# Designing a minibinder against the strand edge of Hfq

An exposed β-strand edge poses a mixed chemical problem. Its backbone needs precisely aligned hydrogen-bond partners, while the side chains around it, here aliphatic and aromatic with acidic ones nearby, constrain what can sit alongside. The target was Hfq, an RNA-binding protein from Hydrogenovibrio crunogenus, and the binder was an 85-residue miniprotein. Nothing was tested at the bench; all structures and effects on binding were computed.

Target sequence: MENKKVAKALPIQDPYLNALRKEKINVAIYLVNGVKLQGRVDSFDQFVVLLRSNVTQMVYKHAISTIVPARDPKAYEFEAQETEAKDSE

Starting binder: PLLERILEDLPPEGDYSLAIRVYDKNGNLLERYRKKAKSLKEIIDYINEVLKKVKKIYKNQELFVPVSLKIKGGKPFYKLIIIHQ

Predicted structure:
């Protein structure tokens, strides 16, 4: 299988992180080892997220278990539309 | 125990609506789950059952699991669960 062009890249994590960064939303990031980090998303790239609080922590994306924002980013709406099932306007 | 920590401030009873989607790393939608319940415990148990199931079905895959939880009359809660295998 030489090149499987199902590649439509970055569908959830990066747009989500970018919305959190732009809207300056406080987040809790839970790591796979159970550690909880808190702060704001300062920046990110393909492999890491920089989480800013009193210090800046570099967090590998592969180490992240769950991202819990303090509020929903406006640019990323999961809520009513996911639960209503009726939104093909 | 992680879900209980994340959701510990929510009311134990309420009209909850839950939506779960499971994506692979390329953005393909693999599974979709919905549940309505009146107790947070039922919601937590259901989420744990879904996560357990998808880990078995999609072994050795990194999964992205947006979870939307809404309580009637309250603010919705969102989280993104990432499963590394």
């Amino acid at each position: 299988m030489e090149n499987k062009k199902v590649a439509k890249a970055l569908p959830i994590q990066d747009p989500y992180l970018n919305a959190l960064r732009k809207e300056k939303i406080n987040v809790a990031i839970y790591l796979v080892n159970g550690v909880k980090l808190q702060g704001r998303v300062d920046s990110f790239d393909q492999f890491v997220v920089l989480l800013r609080s009193n210090v800046t922590q570099m967090v590998y994306k592969h180490a992240i278990s769950t991202i819990v924002p303090a509020r929903d980013p406006k640019a990323y709406e999961f809520e009513a539309q996911e639960t209503e099932a009726k939104d093909s306007e | 125990p992680l879900l209980e920590r994340i959701l510990e401030d929510l009311p134990p009873e309420g009209d909850y609506s839950l939506a779960i989607r499971v994506y692979d790393k390329n953005g393909n939608l693999l599974e979709r789950y919905r549940k309505k319940a009146k107790s947070l415990k039922e919601i937590i148990d259901y989420i744990n059952e879904v996560l357990k199931k998808v880990k078995k079905i999609y072994k050795n895959q990194e999964l992205f699991v947006p979870v939307s939880l809404k309580i009637k009359g309250g603010k919705p809660f969102y989280k993104l669960i990432i499963i590394h295998q």

At the start, Leu80 and Ile82 on the binder's fourth strand formed backbone hydrogen bonds with target Ile67 and Ser65, respectively. Binder His84 lay against target His62, and the binder's first helix covered target Tyr30, Thr66 and Val68. Each variant was made from, and compared with, the working design, meaning the best one up to that point.

## The binder's sheet and the acidic tail of Hfq

R21D in the first strand and Y78R in the fourth together strengthened predicted binding, and both were kept. Binder Tyr78 had rested on target Asp72 and Phe78, whereas the arginine found no lasting partner, and position 21 had none before or after. The binder shifted and lost the backbone bonds at Leu80 and Ile82, while its Phe64 gained target Tyr16. These contacts did not readily explain the improvement.

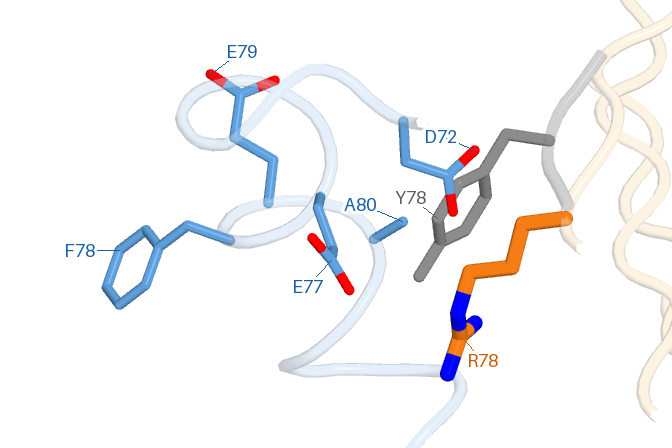
Y78R near target Asp72 and Phe78, with the old side chain gray, the new one orange and target residues blue. Throughout, dashed lines are the polar contacts of just the one model drawn; the discussion ignores those that don't recur across predictions.

Predicted binding rose with D21R and the loop substitution L29F, which were carried forward. Binder Arg21 now formed a salt bridge with target Glu82, which Phe29 also grazed; neither old residue had held a contact. Charge pairing may have helped, though the binder also moved, and its Gln85 gained a hydrogen bond to the backbone of target His62.

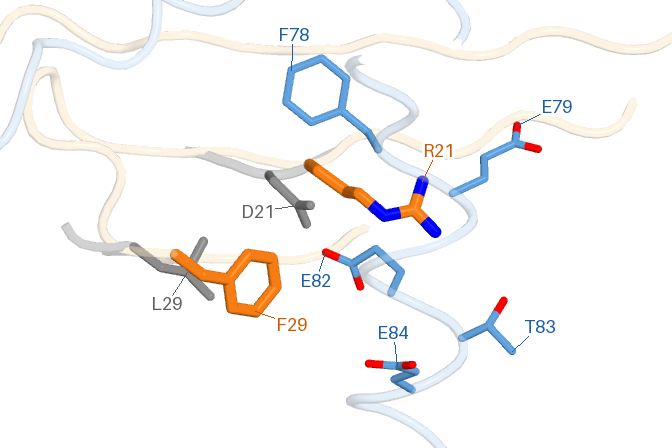
D21R and L29F near target Glu79, Glu82 and Glu84.

At the binder's C-terminal end, I83K with Q85W weakened predicted binding and was dropped. Binder Ile83 had lain against target Ile64 and Ser65. Lysine kept the backbone bond to Ser65 but turned toward target Gln13 and Lys61, while Trp85 traded a hydrogen bond for contact with target Val32 and His62. Those gains may not have repaid the loss of isoleucine's nonpolar fit.

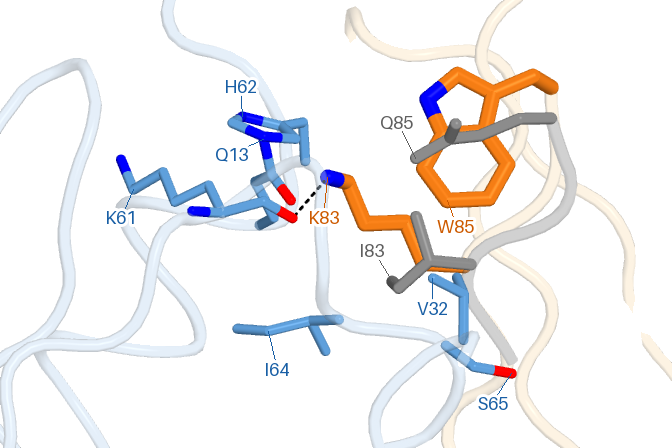
I83K and Q85W among target Gln13, Val32, His62 and Ile64.

The sheet variant R21K, S68A, F77K was predicted to bind more strongly and became the working design. Binder Lys21 met target Gln81 in place of the salt bridge, position 68 stayed out of contact, and position 77 still only brushed target Asp72. The fourth strand appeared to slide by one residue: binder Ile81 and Ile83 gave up their bonds to the target backbone, and Leu80 and Ile82 held them again. No single substitution could be credited.

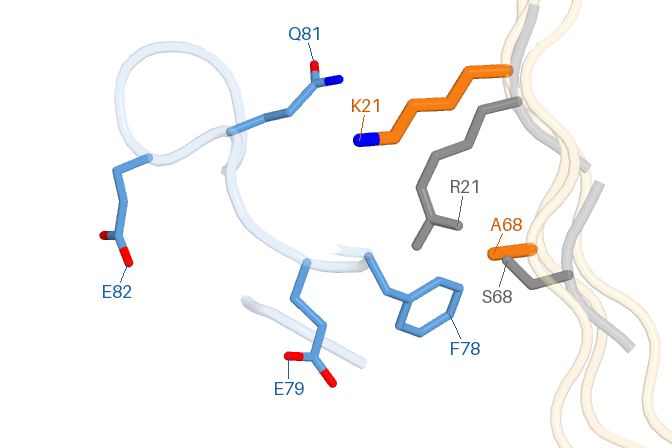
R21K and S68A near target Phe78, Gln81 and Glu82.

## The paired strand and its flanks

Combining P66F in the third strand with R78Y gave weaker predicted binding, so neither was retained. Binder Pro66 had only skimmed target Ile12, whereas phenylalanine engaged target Ile12, Tyr16 and Phe78. However, binder Tyr78 lost arginine's contacts with target Asp72 and Phe78, and Leu80 lost both target Tyr16 and its backbone bond. The new aromatic contacts seemed to come at the expense of strand pairing.

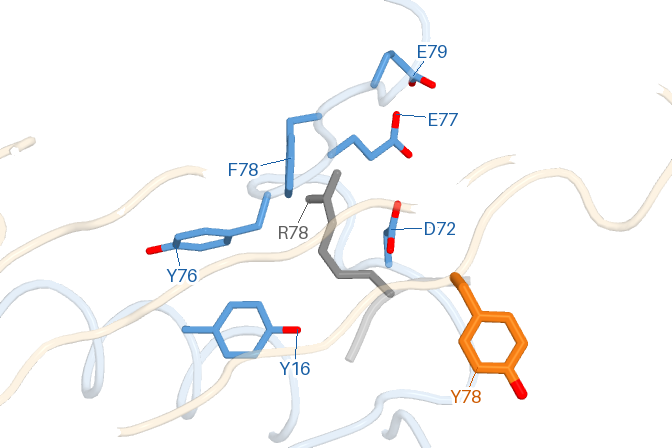
R78Y near target Tyr16, Asp72 and Phe78.

Predicted binding was far weaker with R34H, L80S and H84S, and the variant was discarded. Binder Leu80 had nestled among target Ile12, Gln13, Tyr16 and Ile67. In the shifted complex, the small, polar serine hydrogen-bonded to target Asp72 instead, a plausible source of the loss. Binder Ser84 left target His62 for Ile64 and Ser65, while His34 in the second strand scarcely reached the target.

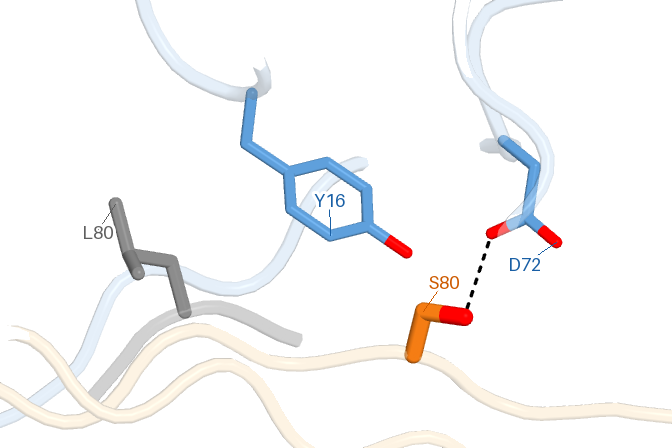
L80S near target Tyr16 and Asp72, with the old binder laid onto the new pose.

A68E with I82P also caused a large drop in predicted binding and was rejected. Proline has no amide hydrogen and fits poorly in a strand, and binder position 82 lost its backbone bond to target Ser65 along with its contact with Ile67. Binder Glu68, replacing an alanine that touched nothing on Hfq, brought a negative charge near target Asp72. Either change could have been costly.

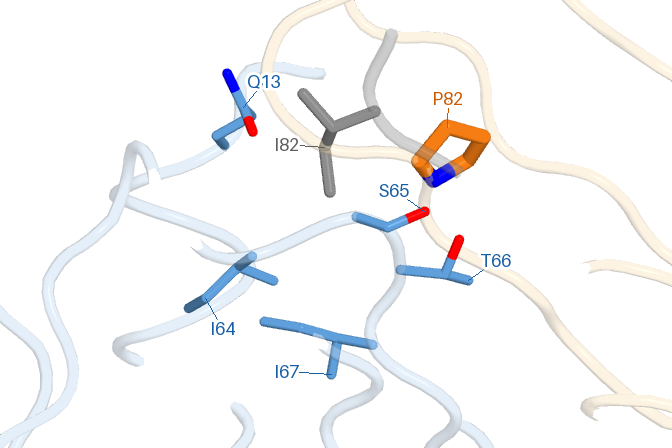
I82P beside target Gln13, Ser65, Thr66 and Ile67.

The loop substitutions K25F and H84M lowered predicted binding and were not kept. Binder His84 had touched target His62 and hydrogen-bonded to the backbone of His62 and Ile64, but methionine held no contact. Binder Phe25, more engaged than the lysine, lay on target Pro11 and paired with the backbone of Ile12. This apparently did not offset the losses, which extended to binder positions 78 to 80.

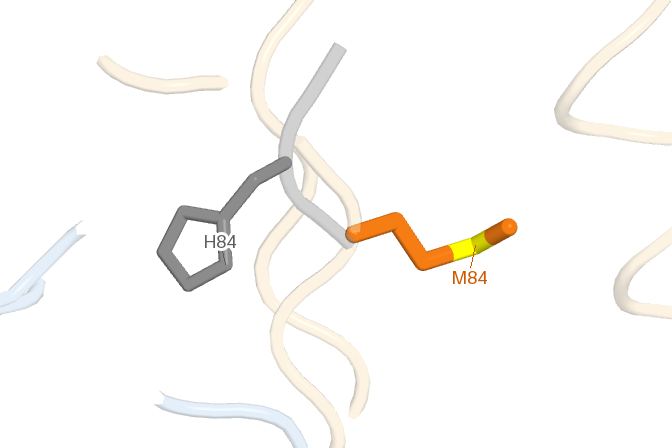
H84M with the old binder laid onto the new pose, and no target residue close enough to draw.

With R78Y and L80V, predicted binding became much weaker, and the working design stood. Binder Val80 preserved the backbone bond and touched target Tyr16 and Phe78, but lacked leucine's side-chain contacts with target Ile12, Gln13 and Ile67. Binder Tyr78 kept arginine's partners and added target Glu79. Valine's shorter reach was a likely cause, although it was not tested alone.

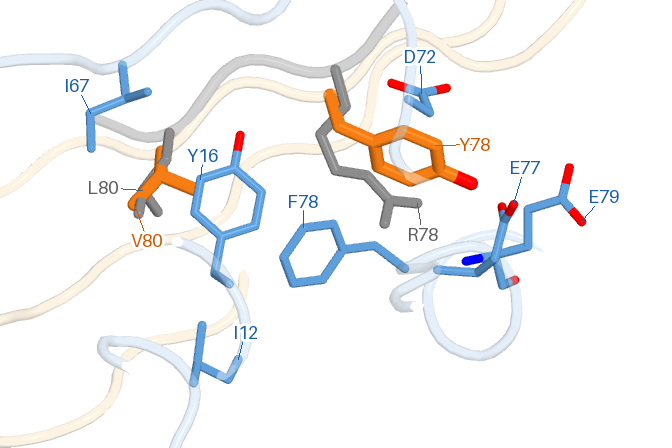
R78Y and L80V among target Ile12, Tyr16, Ile67, Asp72 and Phe78.

K21R and K79M produced stronger predicted binding and entered the working design. Binder Lys79 had touched target Val68, and methionine covered both Thr66 and Val68; a flexible, uncharged chain plausibly suited this largely nonpolar patch. Binder position 21 moved from target Gln81 to Glu82. As the binder resettled, its Ile6 gained target Val68 and its Ile82 gained target Ile64.

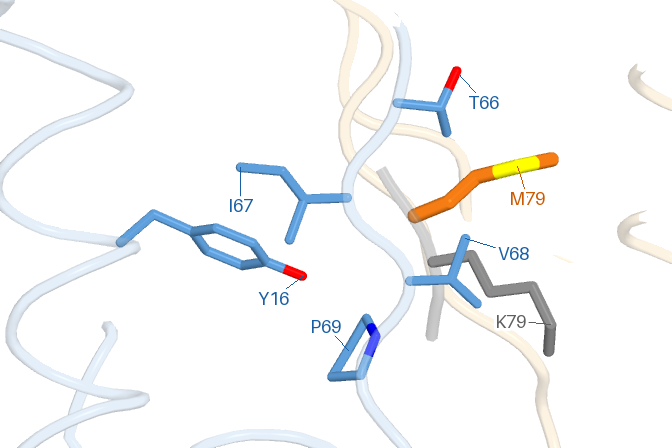
K79M beside target Thr66, Ile67 and Val68.

The pair R78E and H84K weakened predicted binding and was set aside. Binder Arg78 had formed a salt bridge with target Asp72, whereas glutamate sat close to the like charges of target Asp72 and Glu79, where repulsion would be expected. Binder Lys84 still touched target His62, but bonded to the backbone of Lys61 instead of His62 and Ile64.

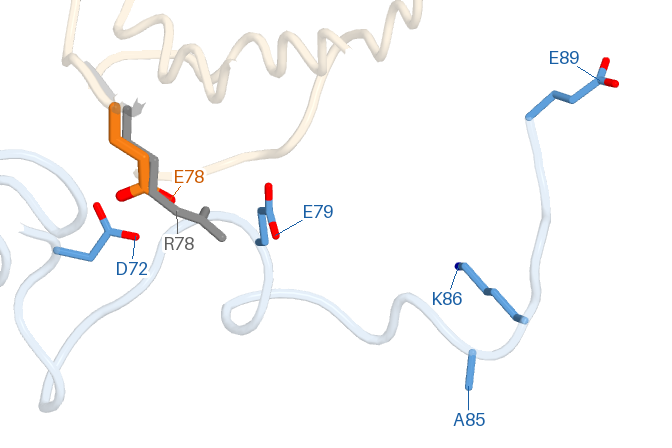
R78E near target Asp72 and Glu79.

Together, K35F, P66F and R78Y made predicted binding stronger, and all were adopted. Binder position 66 exchanged target Phe78 for Tyr16, an aromatic partner for its new ring. Binder Tyr78 gave up the salt bridge and lay against target Arg71 and Asp72, while position 35 in the second strand stayed off the target. P66F and R78Y had been unfavorable earlier, so their effect seemed to depend on context, which now included binder Arg21, Phe35 and Met79. This time Leu80 kept its backbone bond.

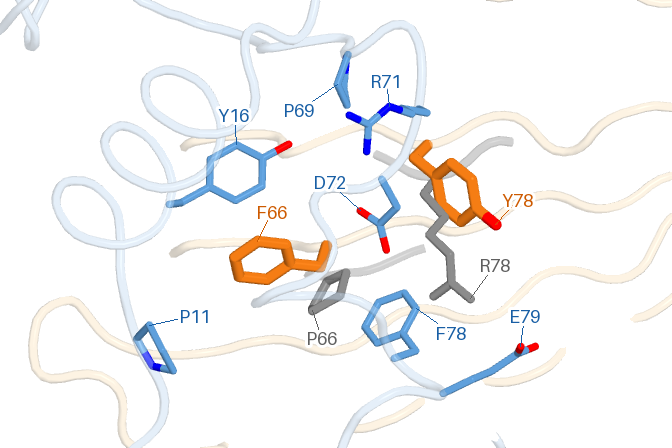
R78Y and P66F near target Tyr16, Arg71, Asp72 and Phe78.

## The rim of the interface

R21N and Y23N in the first strand left predicted binding about the same and were not adopted. Binder position 21 swapped contact with target Phe78 for a hydrogen bond to Glu79. Binder Tyr23 had no stable partner, and asparagine only grazed target Ile12 and Tyr76. Neither large side chain appeared essential.

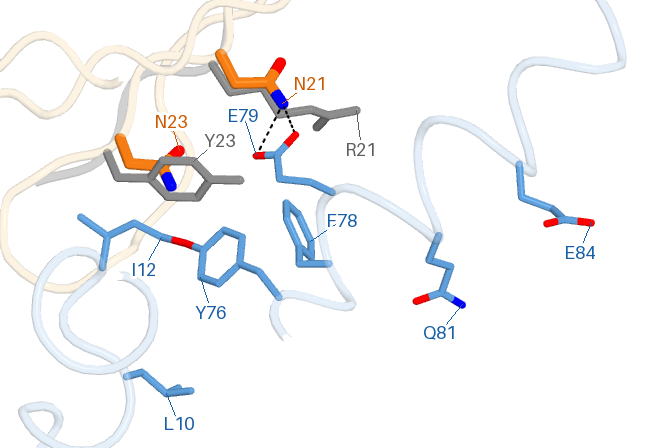
R21N and Y23N near target Ile12, Tyr76, Phe78 and Glu79.

Predicted binding hardly changed with F29D and Y78A, so the working design stayed. Binder Ala78 made only glancing contacts where tyrosine had covered target Arg71 and Asp72, and Asp29 just reached target Ala7. Either the tyrosine ring contributed little, or new contacts with target Glu79 and Glu82 compensated.

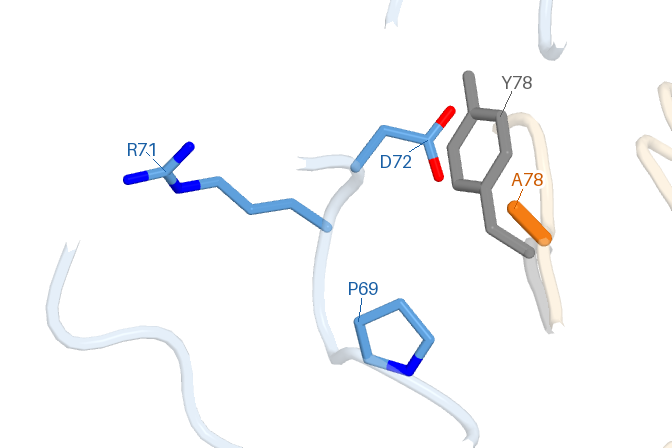
Y78A near target Pro69, Arg71 and Asp72.

Y23M with V67G was likewise neutral for predicted binding and was not carried on. Binder Met23 reached target Ile12, which tyrosine had not held, while position 67 in the third strand remained out of contact. Salt bridges to target Glu79 appeared as contacts with Thr66 and Val68 were lost, perhaps an even trade.

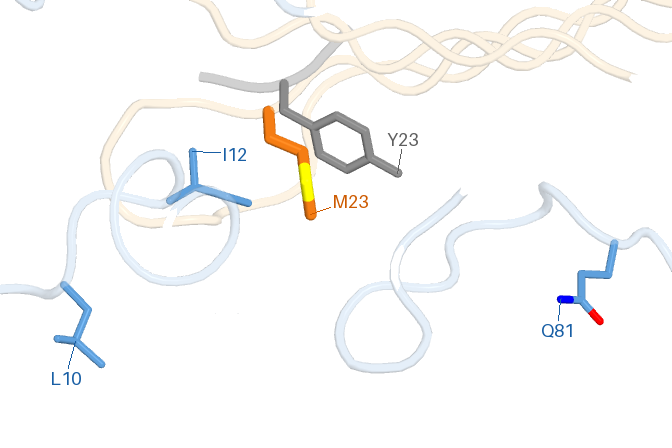
Y23M near target Leu10, Ile12 and Gln81.

## Between the target's helix and strand edge

The variant F29W, F64T, I82Y had weaker predicted binding and was dropped. Binder Tyr82 kept isoleucine's backbone bond and contact with target Ile64, adding target Ile67 and a hydrogen bond to Asp14. Binder Thr64 lost phenylalanine's contact with target Gln13, and Trp29 found target Lys4. Binder Met79 and Leu80 came away from target Val68 and Tyr16, suggesting that the changes disturbed the strand's seating.

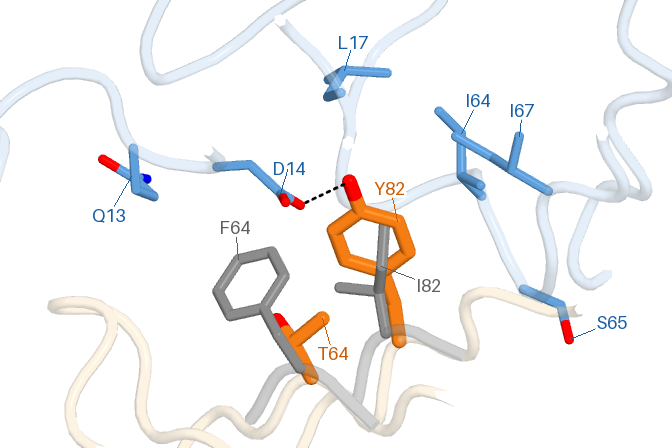
I82Y and F64T among target Gln13, Asp14, Ile64 and Ile67.

Predicted binding fell sharply with D24S, L80H and I82Y, none of which was kept. Binder Ser24 lost a faint loop contact with target Ile12. Both backbone bonds of the fourth strand survived, binder His80 added hydrogen bonds to target Tyr16 and Asp72, and Tyr82 added contact with target Gln13 and Ile67. Yet binder Phe66 lost target Tyr16, and Met79 lost target Val68. The two rigid, partly polar rings may have displaced more useful nonpolar contacts.

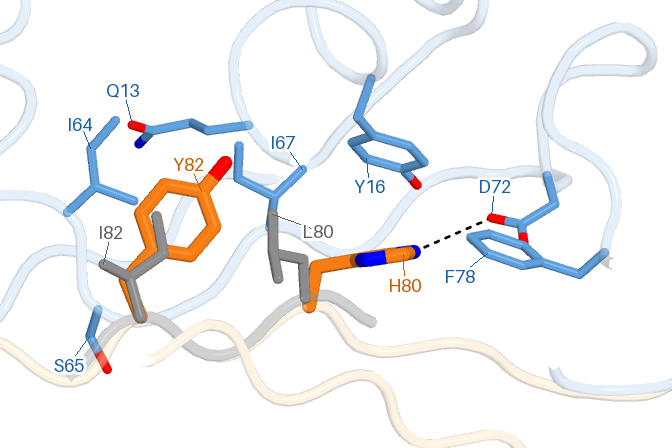
L80H and I82Y among target Gln13, Tyr16, Ile67 and Asp72.

L80Q and H84L made no clear difference to predicted binding, leaving the working design in place. Binder Gln80 kept the backbone bond and the contact with target Tyr16, and added a hydrogen bond to target Gln13. Its flexible chain may have stood in for leucine's while its amide found a partner. Binder Leu84 stayed on target His62 but lost the hydrogen bond to Ile64.

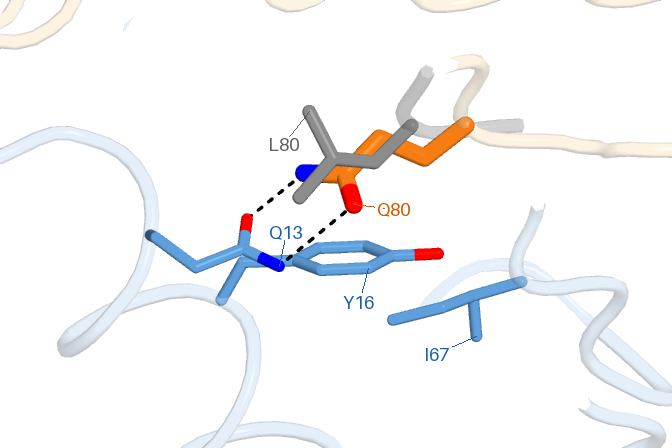
L80Q beside target Gln13, Tyr16 and Ile67.

## The interface as a whole

The best design was the one that adopted K35F, P66F and R78Y, and it was predicted to bind far more strongly than the start, with a confidently modelled interface. Its net substitutions were L29F, K35F, P66F, S68A, F77K and K79M, since positions 21 and 78 had returned to their original residues.

Final binder: PLLERILEDLPPEGDYSLAIRVYDKNGNFLERYRFKAKSLKEIIDYINEVLKKVKKIYKNQELFVFVALKIKGGKPKYMLIIIHQ

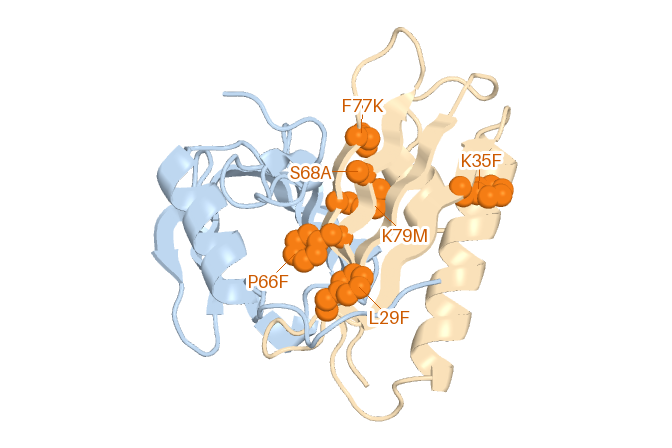
The final complex, with the target pale blue, the binder pale orange and side chains that differ from the start as orange spheres.

The predictions favored a binder strand paired with target Ile67 and Ser65 through positions 80 and 82, although substitutions always came in groups and individual preferences remained inferences. Binder position 80 suited a flexible side chain of about leucine's reach against target Tyr16: glutamine was tolerated, while serine, valine and histidine each accompanied large losses. Position 82 favored isoleucine over proline or tyrosine. At position 84, histidine held target His62, and leucine was the only replacement seen without a predicted loss.

Around that strand, the predictions favored largely nonpolar cover: binder Met79 on target Thr66 and Val68, binder Leu2 and Ile6 on target Tyr30, binder Phe64 on target Gln13 and, provided the pairing survived, binder Phe66 on target Tyr16. Binder positions 21, 23, 29 and 78 were more permissive. The changes to avoid were acidic side chains near target Asp72, proline in the paired strand, and extra contacts gained by unseating that strand.